# A nanobody against a charged, partly aromatic face of integrase

This site on integrase mixes two kinds of chemistry. Its strands and loops carry arginines and acidic residues that need water or polar partners, right beside aromatic and aliphatic side chains that favor burial. A binder has to cover the greasy parts without stranding the charges.

Target sequence: MREAIHEDALRAMIEQHVVREARVSKLDGERWYVAVRLGGPASRWLPVRSKREAVRTWASLDTLTRWADGMGLRGYVLEL

Starting nanobody (VHH): QVQLQESGGGLVQPGGSLRLSCAASGFTLDDSKMSWVRQAPGEGREWVSSIFVFIDPTYYADSVKGRFTIARDNVKNTLYLLMDSLKSDDTAVYYCARKDFRGFSHGPEYWGQGTQVTVSS

This is the structural model for those sequences.
């Protein structure tokens, strides 16, 4: 069972329209992470990872939003 | 029903050590992002450390890096904070917090009741 989703796999899933919801949350009060849900309401949320980070983080929402746009995400819910 | 109970706080001298425990019931830790948060008198809450239990990365506030260690025991369903080289600035009530990664909406955050840590000469 997958516990996190690699950025490359996420891009493919976005193109296939299987991402149901994306949510941006605080990791540590100062940094942000992205989690996605691929299935129905009972599905596990999957944090986005990179090759170097088990949960990829951003210090800036501006940088994160540019990344999300480049990935093809059309929106996300920001959880303060 | 989700419950979190912190313990292990107390009075300790500067440079001393403590281990805090957070006993969890009503869920398994391996579905969660778990955090320690502290609150000093008259101050807002300050994030201390987190672990994504299901993938295992750990994160720390700069103020505690190298001194504190977050850990867990999935068999006992218990989260720990190992605190070394304690300073007076570490005096606070320490709370355990949980964010669920199952279900709708990324789950709400749940908090324990807190345990007092006092670092004093």

All structures and binding effects here are computed, and none is measured. Numbering runs sequentially along each chain and follows no antibody scheme. Every mutation is in the nanobody, and each mutant is built on and compared with the incumbent, the best design so far. The starting design cannot be placed reliably on the target.

## F52I and R102Q

Pairing F52I in CDR2 with R102Q in CDR3 is predicted to weaken binding. An aromatic ring and a positive charge go together, and with neither complex reliably modelled, contacts cannot tell us which loss matters.

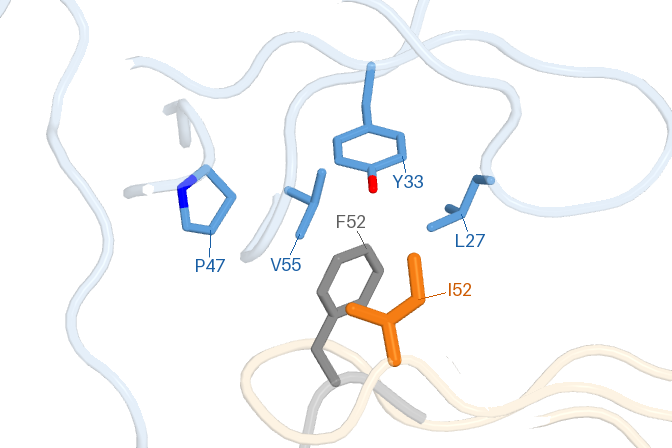
F52I near target L27, Y33, P47 and V55, with the old side chain gray, the new one orange and target residues blue. The close-ups each come from a single predicted structure, whose polar contacts are dashed; the text goes by what most predictions agree on, which may be fewer bonds.

## F101W and G103V

The CDR3 mutant carrying F101W and G103V underperforms in silico. Both add bulk, and valine restricts a backbone that glycine leaves free. Crowding is plausible, but the placement is too uncertain to show it.

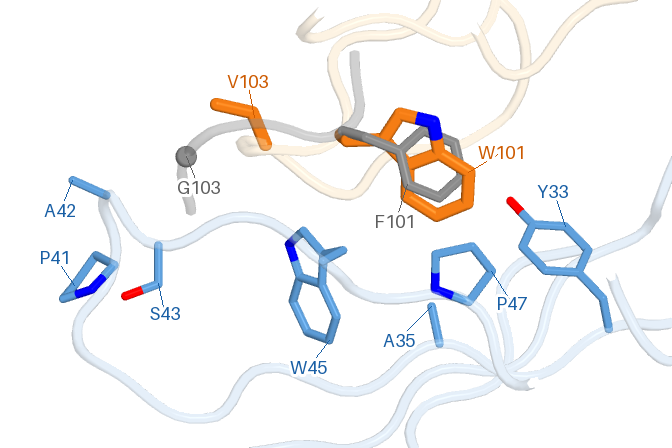
F101W and G103V with target residues including Y33, W45 and P47.

## Y59V and F101E

With Y59V in CDR2 and F101E in CDR3, the modelled interaction gets weaker. Losing two rings may cost packing surface, though there is no dependable geometry to check.

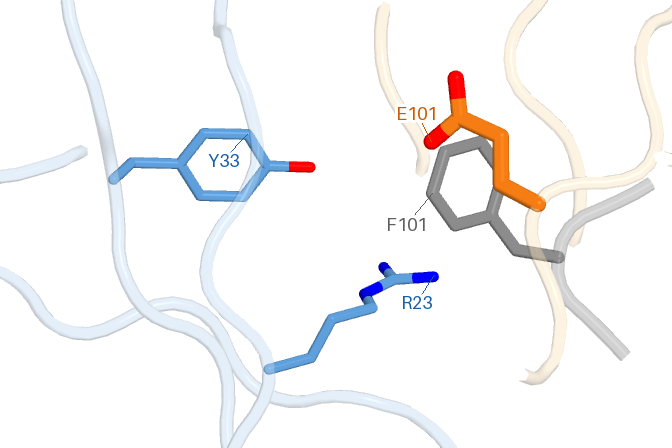
F101E near target R23 and Y33, with the old binder laid onto the new pose.

## F104R

F104R in CDR3 is predicted to be neutral, and the incumbent stays. Exchanging a hydrophobic ring for a flexible cation leaves the binding mode unresolved.

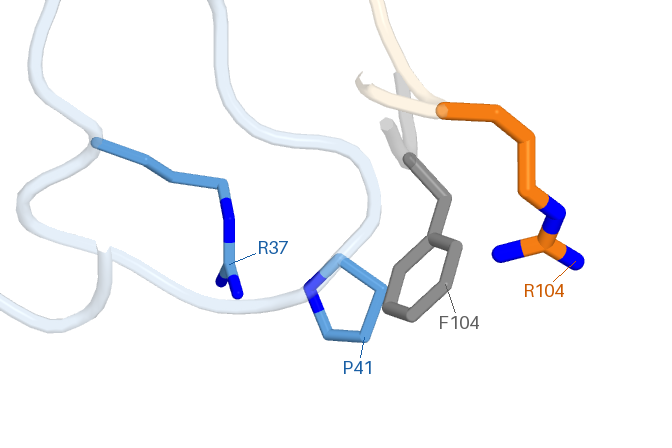
F104R beside target R37 and P41.

## S50V and G103S

Together, S50V at the edge of CDR2 and G103S in CDR3 are predicted to be deleterious. One replaces a hydroxyl with branched hydrocarbon and the other reduces loop freedom, but no trustworthy contacts explain the result.

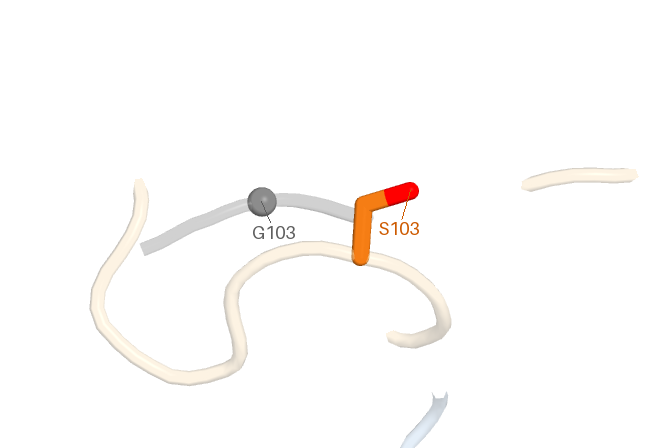
G103S with the old binder laid onto the new pose and no target residue close enough to draw.

## D31N

D31N in CDR1 is predicted to be harmful. Asparagine keeps roughly the shape of aspartate, so the negative charge probably matters, although neither model reliably identifies a partner.

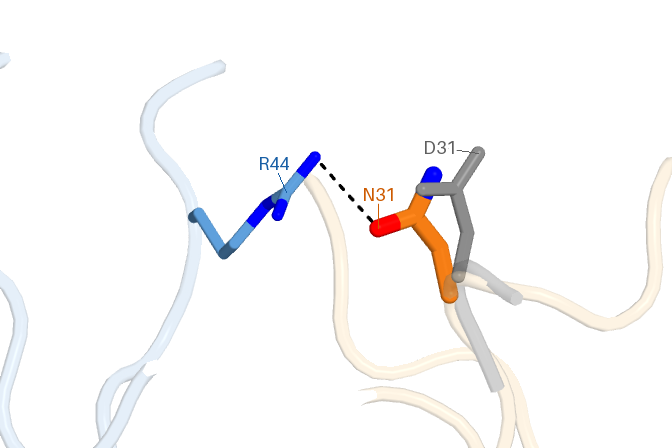
D31N beside target R44.

## I55V and P57V

The CDR2 pair I55V and P57V underperforms in silico. The first trims one carbon and the second removes proline's backbone constraint. The complex remains poorly defined, and this mutant alone cannot separate their effects.

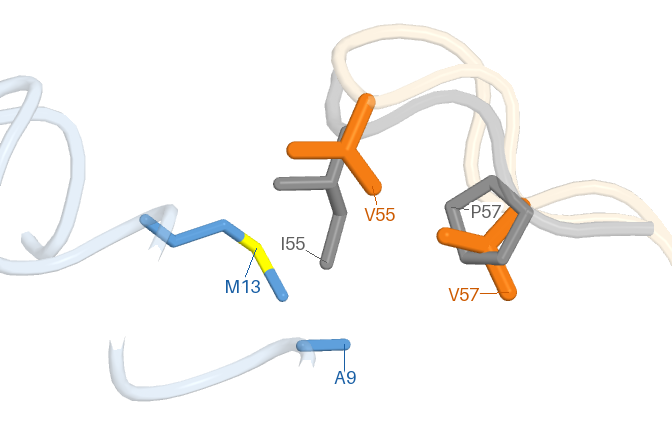
I55V and P57V near target A9 and M13, with the old binder laid onto the new pose.

## F54H and G103Q

Combining F54H in CDR2 with G103Q in CDR3 is predicted to weaken binding. A more polar ring or a long side chain in place of glycine could be responsible, and the uncertain models settle neither.

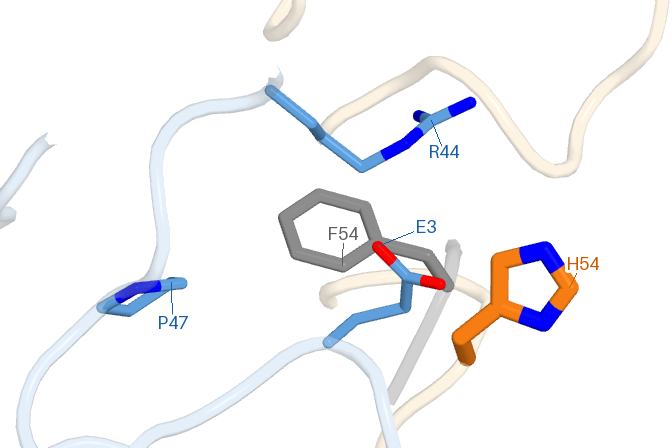
F54H near target E3, R44 and P47.

## P57V

On its own, P57V in CDR2 is predicted to strengthen binding, and this mutant becomes the incumbent. The nanobody now takes a well-defined position, with V57 resting against A54 in a target loop. Valine may let CDR2 relax while supplying a small hydrophobic contact.

Since the same mutation underperforms when I55V accompanies it, isoleucine appears preferable at binder position 55.

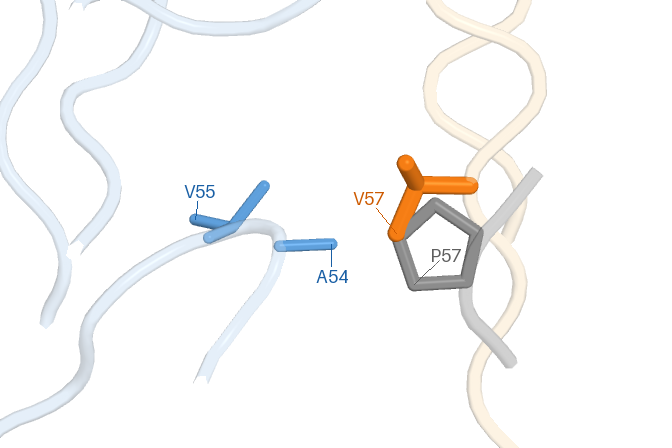
P57V beside target A54 and V55.

## K33E and H106S

K33E in CDR1 with H106S in CDR3 is predicted to be strongly deleterious. In the incumbent, K33 hydrogen-bonds to the backbone of target L27 and lies against target L27 and Y33, while binder H106 contacts target E79. The mutant loses its defined placement. Glutamate cannot donate lysine's hydrogen bond, a plausible cause, though H106S may contribute.

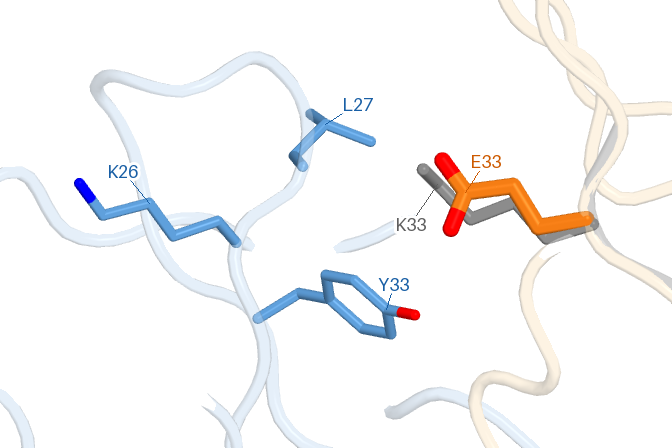
K33E laid onto the earlier pose, near target K26, L27 and Y33.

## D31R and F104M

The modelled interaction gets much weaker with D31R in CDR1 and F104M in CDR3. Beforehand, D31 forms a salt bridge with target R44, whereas F104 only grazes target R23, P41 and W45. Afterwards, no reliable complex emerges. Arginine facing arginine would be repulsive, and a need for negative charge fits D31N too, but the methionine's share is unknown.

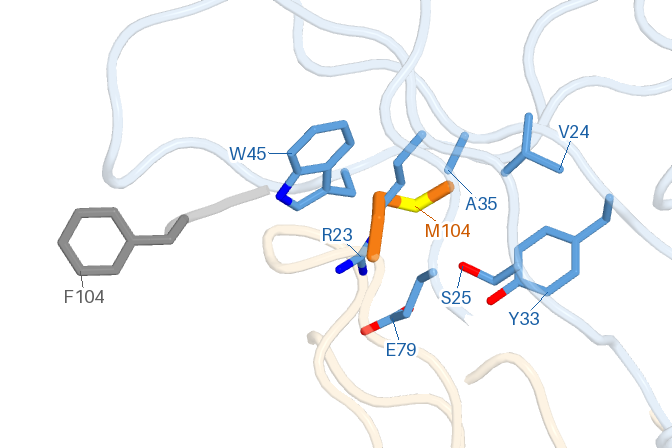
F104M laid onto the earlier pose, with target residues including R23, Y33, W45 and E79.

## K33E and H106A

Pairing K33E with H106A is predicted to be very harmful. Again the lysine that engages target L27 and Y33 goes along with the histidine against target E79, and the binding mode becomes uncertain. The shared charge reversal is a suspect, but both mutants also remove the histidine.

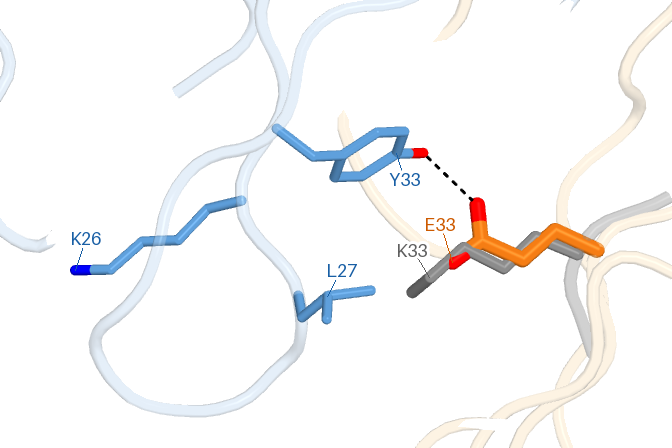
K33E near target K26, L27 and Y33.

## F104Y and G107S

F104Y and G107S, both in CDR3, are predicted to be beneficial and join P57V in the incumbent. The contacts do not explain the gain. Y104 skims target R23, P41 and W45 as phenylalanine does, and position 107 stays in marginal contact with target E79. A change in the loop's conformational preferences is possible.

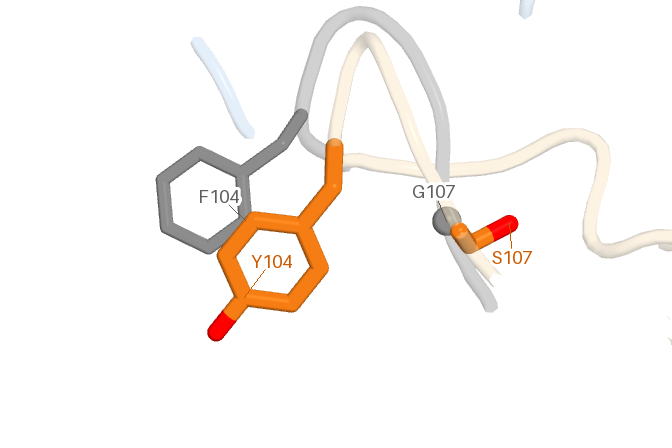
F104Y and G107S, with no target residue close enough to draw.

## Y104P and H106A

With Y104P and H106A in CDR3, the modelled interaction gets much stronger, and both are carried forward. Their own contacts stay slight: P104 brushes target R23 and W45 but no longer P41, and A106, like the histidine in the preceding incumbent, just reaches target E79.

The new contacts are next door, where the backbones of binder R102 and G103 gain hydrogen bonds to target R37. Proline may shape the turn and alanine may give it room, though neither is tested alone. Alanine's acceptability here adds to the suspicion of K33E, albeit in a different loop context.

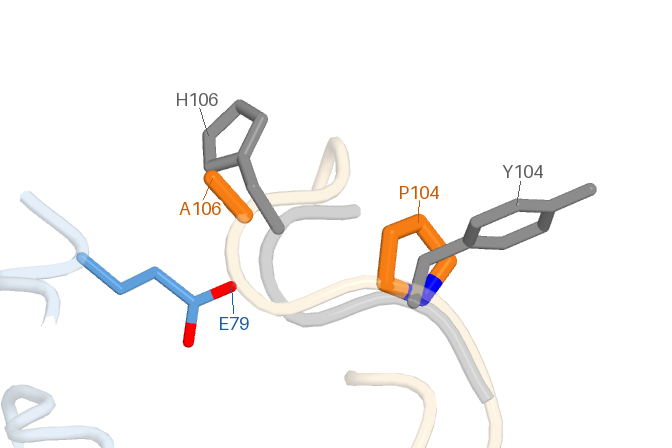
Y104P and H106A with target E79.

## D100Q

D100Q in CDR3 is predicted to weaken binding greatly. D100 makes only glancing contact with target R23 and W45, yet the mutant cannot be placed with confidence. Such light contacts do not account for the loss. The carboxylate may support the loop's shape or complement the nearby positive charge.

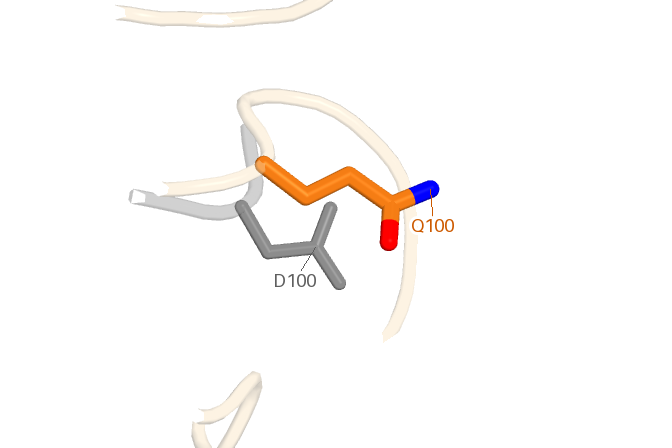
D100Q, with no target residue near enough to show.

## Y59H and G103W

The mutant with Y59H in CDR2 and G103W in CDR3 underperforms severely in silico. In the incumbent, Y59 lies against target L27 and V55 and hydrogen-bonds to the V55 backbone, while the G103 backbone bonds to target R37 and W45. The mutant has no dependable orientation. Histidine may fall short of tyrosine's reach, and tryptophan may distort the turn.

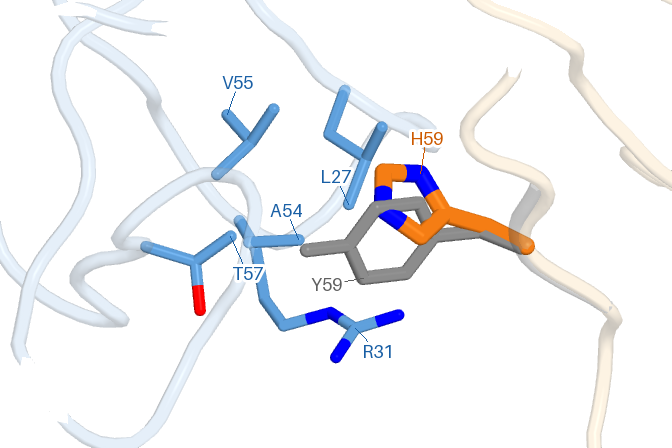
Y59H laid onto the earlier pose, near target L27, R31, A54, V55 and T57.

## The resulting design

The best design overall carries P57V, F104P, H106A and G107S. It far outperforms the start in silico, and its interface is confidently predicted.

Final sequence: QVQLQESGGGLVQPGGSLRLSCAASGFTLDDSKMSWVRQAPGEGREWVSSIFVFIDVTYYADSVKGRFTIARDNVKNTLYLLMDSLKSDDTAVYYCARKDFRGPSASPEYWGQGTQVTVSS

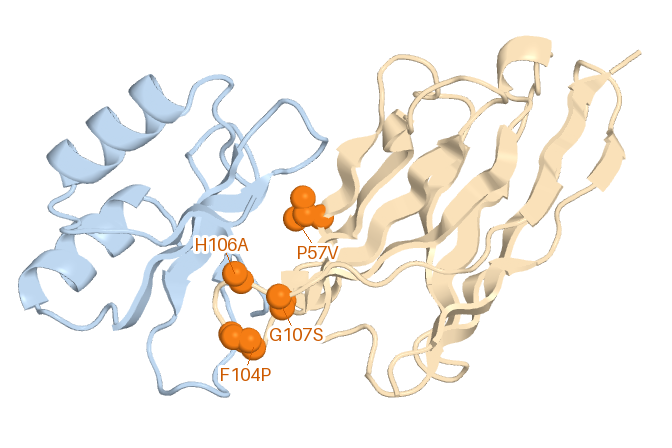
The whole complex, with the target pale blue, the binder pale orange and side chains that differ from the start as orange spheres.

## What this target wants

The predictions favor a hydrophobic CDR2. Binder F52 covers target L27, Y33, P47 and V55, F54 meets target R2, R44 and L46, and I55 lies against the target's N-terminal residues and P47. Valine suits binder position 57, and Y59 supplies both packing and a hydrogen bond. Nearby, framework W47 rests against target D28.

Around that patch they favor matched charges: binder D30 with target R2, binder D31 with target R44, and binder K99 with target E79. Binder K33 provides a donor for the target L27 backbone, and D100 is worth keeping despite its sparse contacts.

In CDR3, backbone fit seems central. Binder F101 packs among target Y33, W45 and P47 and pairs its backbone with that of W45. The binder's R102 and G103 backbones engage target R37, its S105 bonds to target E21 and R23, and its S107 backbone bonds to target E79. The favored loop combines glycine at 103, proline at 104, alanine at 106 and serine at 107.

The clearest things to avoid, according to the predictions, are removing the binder's acid at 31 or 100 and shortening I55. Reversing the charge at 33, enlarging G103 and replacing the aromatics at 52, 54, 59 or 101 also look unfavorable, though that evidence comes only from paired mutations.